User: The target is a PD-(D/E)XK nuclease family transposase from Blautia.

Target sequence: MANNTIFDNVFRTMLEKMPELVVPLINEVFGTNYPADIAVEQQRNEHQTKNGEKITDSRLKIADKIYHIECQSTGDAEMVIRMIEYDFAVSLETKQIENGRYKIYFPHSCVLYLRGKGRKDTLGMDIIMPDGRVIKYELPAIYIERYTQDVIFQKKLLFFLPFYVMRYEKSREDIEKDPEKLQKLLDEYVTISRRLEESLLE

Starting minibinder sequence: SRRARKIVSFIQRLMAFLIVIILDGDDDDDDDDDDADDELLRALFSDDDDVGEDGFRRRLRRLAERFGMSDNDRLFRLLSRR

Predicted structure:
Amino acid sequence: MANNTIFDNVFRTMLEKMPELVVPLINEVFGTNYPADIAVEQQRNEHQTKNGEKITDSRLKIADKIYHIECQSTGDAEMVIRMIEYDFAVSLETKQIENGRYKIYFPHSCVLYLRGKGRKDTLGMDIIMPDGRVIKYELPAIYIERYTQDVIFQKKLLFFLPFYVMRYEKSREDIEKDPEKLQKLLDEYVTISRRLEESLLE
Amino acid sequence: SRRARKIVSFIQRLMAFLIVIILDGDDDDDDDDDDADDELLRALFSDDDDVGEDGFRRRLRRLAERFGMSDNDRLFRLLSRR
Repeated sequence: MANNTIFDNVFRTMLEKMPELVVPLINEVFGTNYPADIAVEQQRNEHQTKNGEKITDSRLKIADKIYHIECQSTGDAEMVIRMIEYDFAVSLETKQIENGRYKIYFPHSCVLYLRGKGRKDTLGMDIIMPDGRVIKYELPAIYIERYTQDVIFQKKLLFFLPFYVMRYEKSREDIEKDPEKLQKLLDEYVTISRRLEESLLE
Repeated sequence: SRRARKIVSFIQRLMAFLIVIILDGDDDDDDDDDDADDELLRALFSDDDDVGEDGFRRRLRRLAERFGMSDNDRLFRLLSRR
């Protein structure tokens, strides 16, 4: 499986240009009830991993909480490992001292899948301490393909709309051979565009 | 509001862009294609609208020809709207 950088760049462009659209996504994933106009601060920090690679993250600050959204176009067997490494590095940036001890706070993290409907709603790992205590690191997994147009507009998940059409990717060759299937895709684009205008401009 | 109109326009442009990306497809080596895709994305949202608009329209036209569309104008008009 390979990450396609163009989809990552679309994701980052949306965060840069339309950060407010992320608020309903955070509410959906984490069960919060932030108002649509709550301040969203994009935190673009670079971290070097052990491999020395530059990491541009999708970290957001809302109501003094840190949120981390990983965008995935395909499955990645080591994605959970990369995410906990990143989250731990983030927690160290905001470490506090209370009563003579360091306290670190992991961000609220999730995975957003652009392709597929997945089978698991939560990914993660168990961290086993030497004394046998188990700490669960859990990541909600959100699959855009599970969301219909109606649900997207009902929940104001407008952040999903550019990616909605990716569900047609597997049908590309059929669409090329069948004008009716291409017309179906174009009809959905027109419908989404109209609904978007009605939702935001009326 | 002006902000709402910007959001609508941005989403519509990104949807059209992604339609082109997924329909164009690439079964071969795509390192050069990835650079062109990134450059087009950046141009579509830059202050230099003429360059991005022309490049997007050319790619859209070639896509419509590959699909053998009898209503190429309709596809072009729908996907090039902002």

Reply: All structures and binding effects discussed here are predicted; none are measured.

User: What happens with serine in place of the binder's Ile7 and lysine in place of its Val8?

Reply: Predicted binding is essentially unchanged. In the binder's first helix, Ile7 touches the target's Met18, Glu20, Leu21 and Leu200, while Val8 meets target residues Leu196, Glu197, Leu200 and Leu201. Serine keeps only Met18 and lysine only Leu196, so the contacts don't explain the tolerance. Neither mutation is kept.

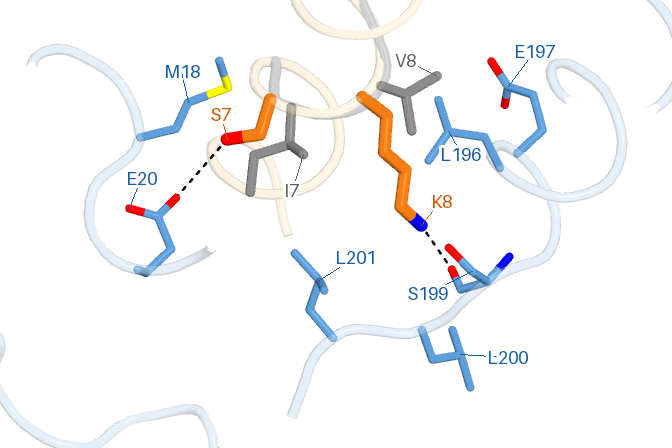
Ser7 and Lys8 near the target's Met18, Leu196 and Leu200, with old side chains gray, new ones orange and target residues blue. These views use one predicted model apiece and draw its polar contacts as dashes; the text goes by what most predictions agree on, which may be fewer bonds.

User: What about tryptophan in place of Gly25?

Reply: This leaves predicted binding about the same. The loop glycine only grazes the target's Arg172, whereas tryptophan rests against it. Aromatic rings can pair well with arginine, but no benefit shows here, and the parent sequence stands.

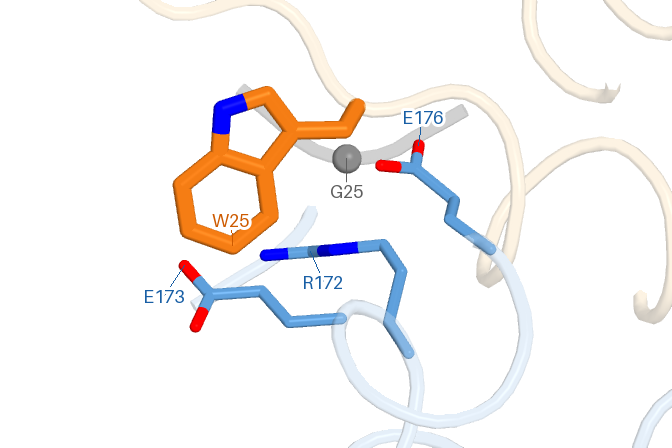
Tryptophan in place of Gly25, with the target's Arg172, Glu173 and Glu176.

User: And leucine in place of Phe67?

Reply: Predicted binding is improved. Phenylalanine, in the binder's third helix, lies against the target's Ile175 and Glu176; leucine retains only Glu176. Elsewhere, the binder's Gly25 backbone gains a hydrogen bond to the target's Arg172, and binder residues Arg3 and Phe10 reach the target's Met18 and Met14, respectively. The smaller side chain may let the binder settle better. Leu67 joins the parent sequence.

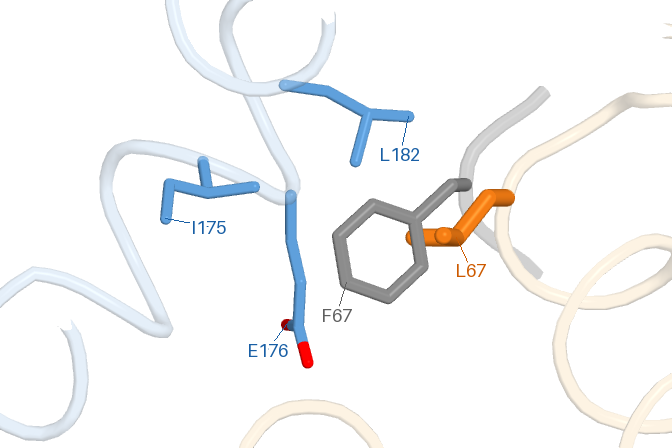
Leucine in place of Phe67, with the target's Ile175, Glu176 and Leu182.

User: How does tyrosine in place of Asp37 fare?

Reply: It reduces predicted binding. Either side chain touches the target's Ile6 from the binder's second helix, but with tyrosine the binder's Arg3 loses the target's Met18, and binder Phe10 loses the target's Thr13 and Met14. The bulky ring may shift how the binder sits. Asp37 stays.

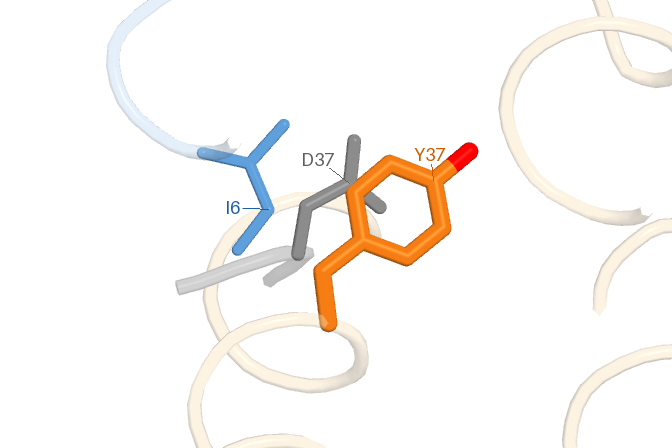
Tyrosine in place of Asp37, beside the target's Ile6.

User: Suppose alanine goes in place of both Leu18 and Phe45?

Reply: Predicted binding holds roughly steady. Leu18, in the first helix, contacts the target's Phe7, Val10, Pro162 and Phe163; alanine reaches only Phe7. In the second helix, Ala45 gives up close contact with the target's Thr13 and a backbone hydrogen bond to its Lys17. New contacts, such as binder Ile21 with target Phe7, may compensate. The candidate is set aside.

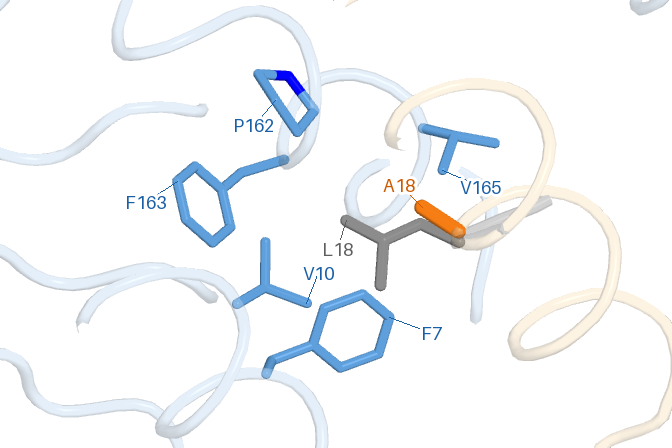
Alanine in place of Leu18, with the target's Phe7, Val10, Pro162 and Phe163.

User: What does tyrosine in place of Phe45 do?

Reply: Predicted binding is reduced, so Phe45 remains. Tyrosine touches the target's Thr13 and Lys17 without the backbone hydrogen bond, and the binder's Arg3 and Phe10 again lose contacts. Since the alanine candidate tolerates losing that bond, trouble accommodating the added hydroxyl seems a likelier cause.

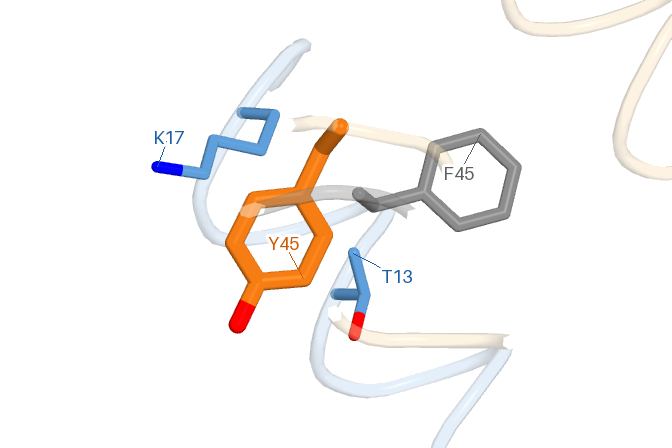
Tyrosine in place of Phe45, with the target's Thr13 and Lys17.

User: What about asparagine in place of Ser9, together with tyrosine in place of Asp37?

Reply: Predicted binding is greatly reduced, and the pair is dropped. Position 9, in the first helix, has no stable target contact either way, and Tyr37 still meets the target's Ile6. The drop exceeds that with Tyr37 alone, suggesting that asparagine adds a cost, perhaps because it suits helices poorly.

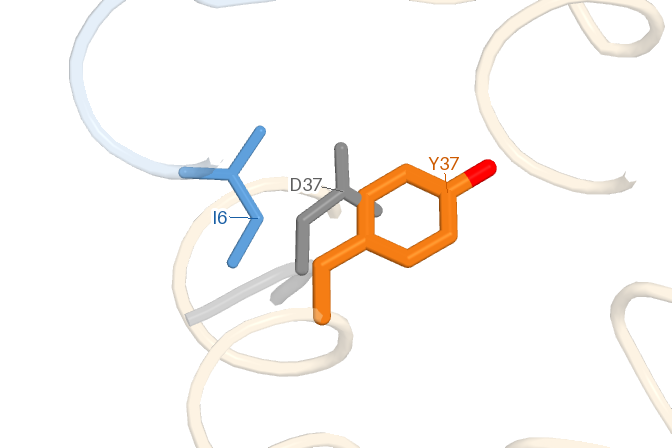
Tyrosine in place of Asp37, next to the target's Ile6.

User: And alanine in place of Leu14, with glutamine in place of Asp38?

Reply: Together they reduce predicted binding. Leu14, in the first helix, sits against the target's Val10, Met14 and Pro162, of which alanine keeps only Pro162. In the second helix, glutamine loses aspartate's hydrogen bond to the target's Asn9. Either the hydrophobic or the polar loss could be responsible, and neither mutation is kept.

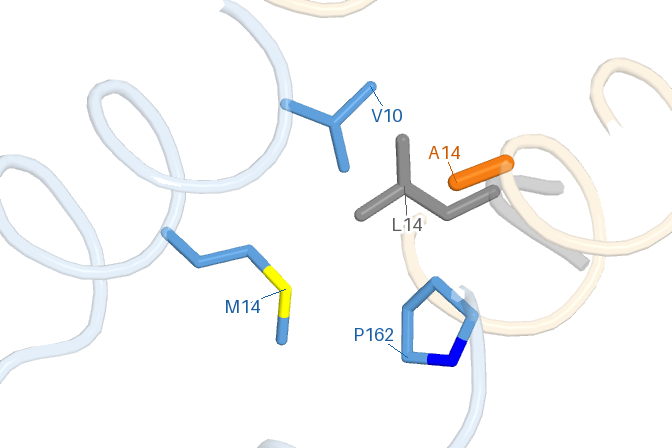
Alanine in place of Leu14, with the target's Val10, Met14 and Pro162.

User: How about glutamate in place of Asp26?

Reply: There is no real change in predicted binding. This loop aspartate only brushes the target's Arg172, and glutamate keeps the charge while making no lasting contact, so little seems at stake. Asp26 stays.

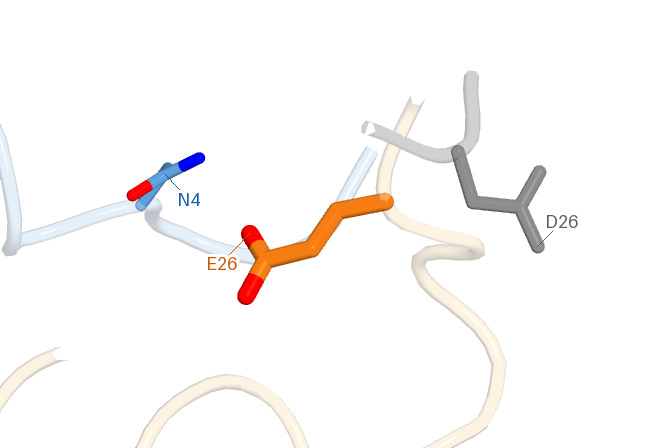
Glutamate in place of Asp26, with the target's Asn4.

User: What comes of threonine in place of Ala4?

Reply: Predicted binding is about the same. Alanine, early in the first helix, rests on the target's Leu200, while threonine only skims Leu200 and Leu201. This contact appears to matter little, and the parent sequence keeps Ala4.

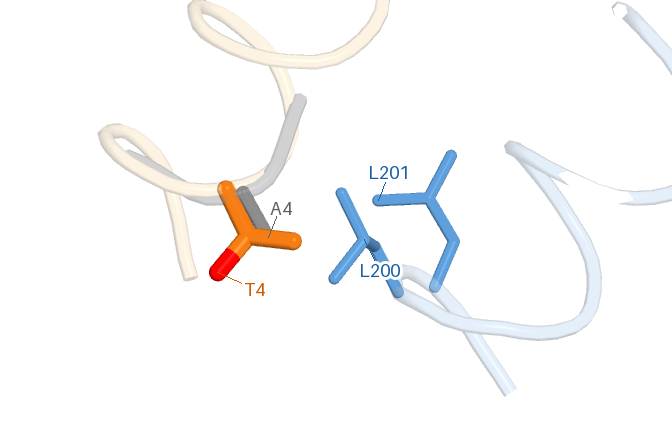
Threonine in place of Ala4, with the target's Leu200 and Leu201.

User: And leucine in place of Asp27, plus tyrosine in place of Phe45?

Reply: This candidate has reduced predicted binding and is discarded. Uncharged leucine removes the loop's salt bridge to the target's Arg172, while Tyr45 touches the target's Lys17 but loses the backbone hydrogen bond and the contact with its Thr13. Tyr45 alone gives a similar reduction, so the salt bridge may contribute little.

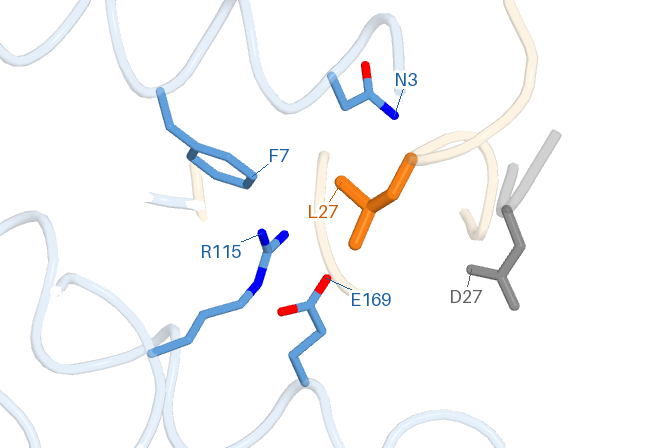
Leucine in place of Asp27, with the old binder overlaid on the new pose and the target's Asn3, Phe7, Arg115 and Glu169 drawn.

User: What about phenylalanine in place of Arg5 and glutamate in place of Asp37?

Reply: Predicted binding is sharply reduced. The two positions still touch the target's Leu201 and Ile6, respectively, so their own contacts don't explain it. Elsewhere, the binder's Gly25 and Phe45 lose backbone hydrogen bonds to the target's Arg172 and Lys17, which may reflect a shifted fit. Neither mutation can be singled out, and both are dropped.

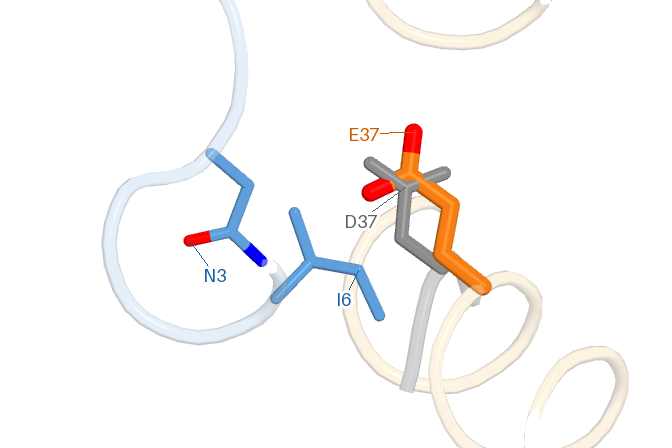
Glutamate in place of Asp37, with the target's Asn3 and Ile6.

User: What happens with valine in place of Leu18 and isoleucine in place of Asp34?

Reply: The pair improves predicted binding. Valine keeps the target's Phe7 and trades its Val10, Pro162 and Phe163 for Val165, while the binder's Ile19 and Ile21 gain the target's Leu185 and Phe7, respectively. In the second helix, Asp34 has no stable contact and isoleucine just grazes the target's Asn3. A compact hydrophobic residue may seat the first helix better, or removing a charge from an acidic stretch may help; the effects aren't separated. Both mutations enter the parent sequence.

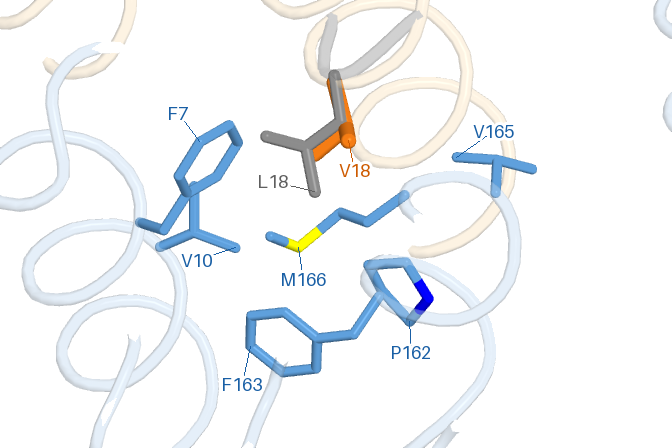
Valine in place of Leu18, with the target's Phe7, Val10, Pro162 and Val165.

User: How about leucine in place of Asp38 and isoleucine in place of Arg74?

Reply: Predicted binding is reduced. Leucine touches the target's Thr5, Ile6 and Asn9 but loses the hydrogen bond to Asn9. Arg74, in the binder's fourth helix, hydrogen-bonds to the target's Gln183, leans on its Leu186 and forms a salt bridge with its Asp187; isoleucine meets only its Val190. Hydrophobic contact seems a poor substitute at one or both sites, and the parent sequence stands.

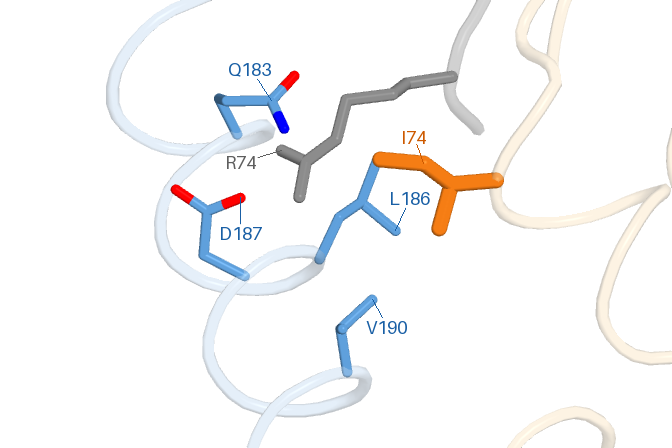
Isoleucine in place of Arg74, with the target's Gln183, Leu186, Asp187 and Val190.

User: And glutamate in place of Ile34, with asparagine in place of Asp38?

Reply: Predicted binding is effectively unchanged. Glutamate contacts the target's Asn3 more closely than isoleucine does and hydrogen-bonds to its Thr5. Asparagine touches the target's Ile6 and preserves the hydrogen bond to its Asn9, which may explain the tolerance. The added contacts bring no net gain, and neither mutation is adopted.

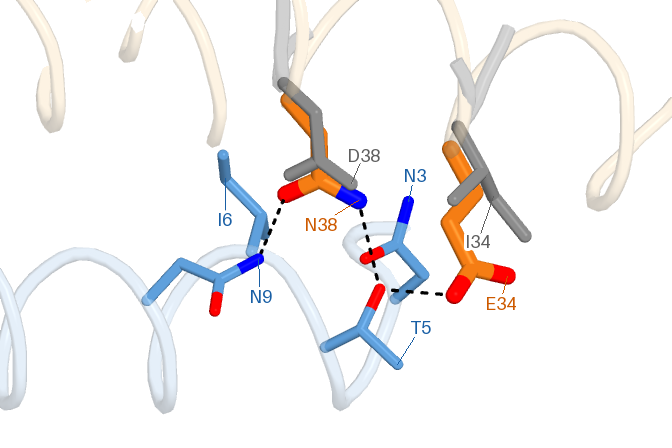
Glu34 and Asn38 of the binder, with the target's Asn3, Thr5, Ile6 and Asn9.

User: What about threonine in place of Met15 and isoleucine in place of Arg74?

Reply: The result is reduced predicted binding. Met15 extends from the first helix to the target's Leu161, Tyr189 and Ile192; the shorter, polar threonine meets target residues Pro162, Val165 and Tyr189. Ile74 keeps only the target's Leu186. Both candidates containing Ile74 fare worse, which hints that arginine's polar bonds matter, though it never changes alone. The pair is not kept.

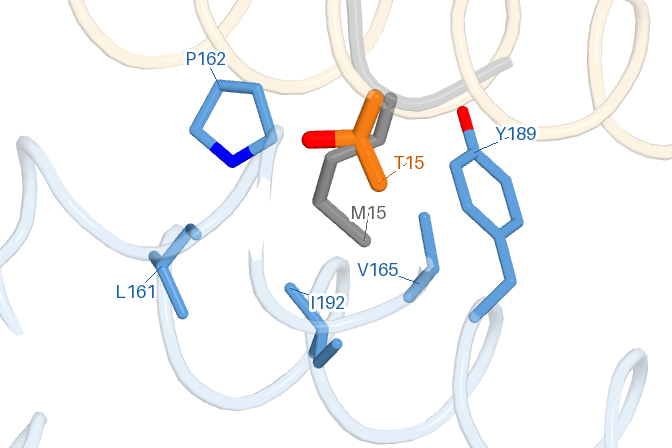
Threonine in place of Met15, with the target's Leu161, Pro162, Val165, Tyr189 and Ile192.

User: Which design is best overall?

Reply: The one carrying Val18, Ile34 and Leu67. Its predicted binding is greatly improved over the start, and its interface is modelled with confidence.

Final sequence: SRRARKIVSFIQRLMAFVIVIILDGDDDDDDDDIDADDELLRALFSDDDDVGEDGFRRRLRRLAERLGMSDNDRLFRLLSRR

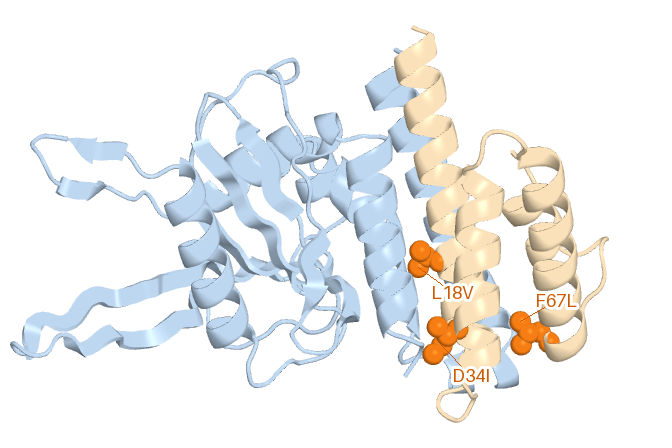
The final complex, with the target pale blue, the binder pale orange and side chains that differ from the start as orange spheres.

User: What does this target want from a binder?

Reply: The predictions favor a hydrophobic first helix. The binder's Phe10, Ile11, Leu14, Met15, Val18, Ile19 and Ile22 cover a target surface that includes Phe7, Val10, Met14, Leu161, Pro162, Val165 and Tyr189, although several of these binder positions are never varied. Bigger is not always better: leucine is favored over phenylalanine at 67, and valine over leucine at 18 when paired with Ile34.

Around that core, the predictions favor a short hydrogen-bonding side chain at 38, aspartate or asparagine, for the target's Asn9, and arginine at 74 for its Gln183 and Asp187. Both preferences are inferred from paired mutations. Binder positions 4, 7, 8, 25 and 26 tolerate the replacements tried.

The predictions argue against tyrosine at binder positions 37 and 45. Less certainly, because the mutations come in pairs, they also disfavor shortening Leu14 or Met15, or introducing Asn9, Phe5 or Glu37.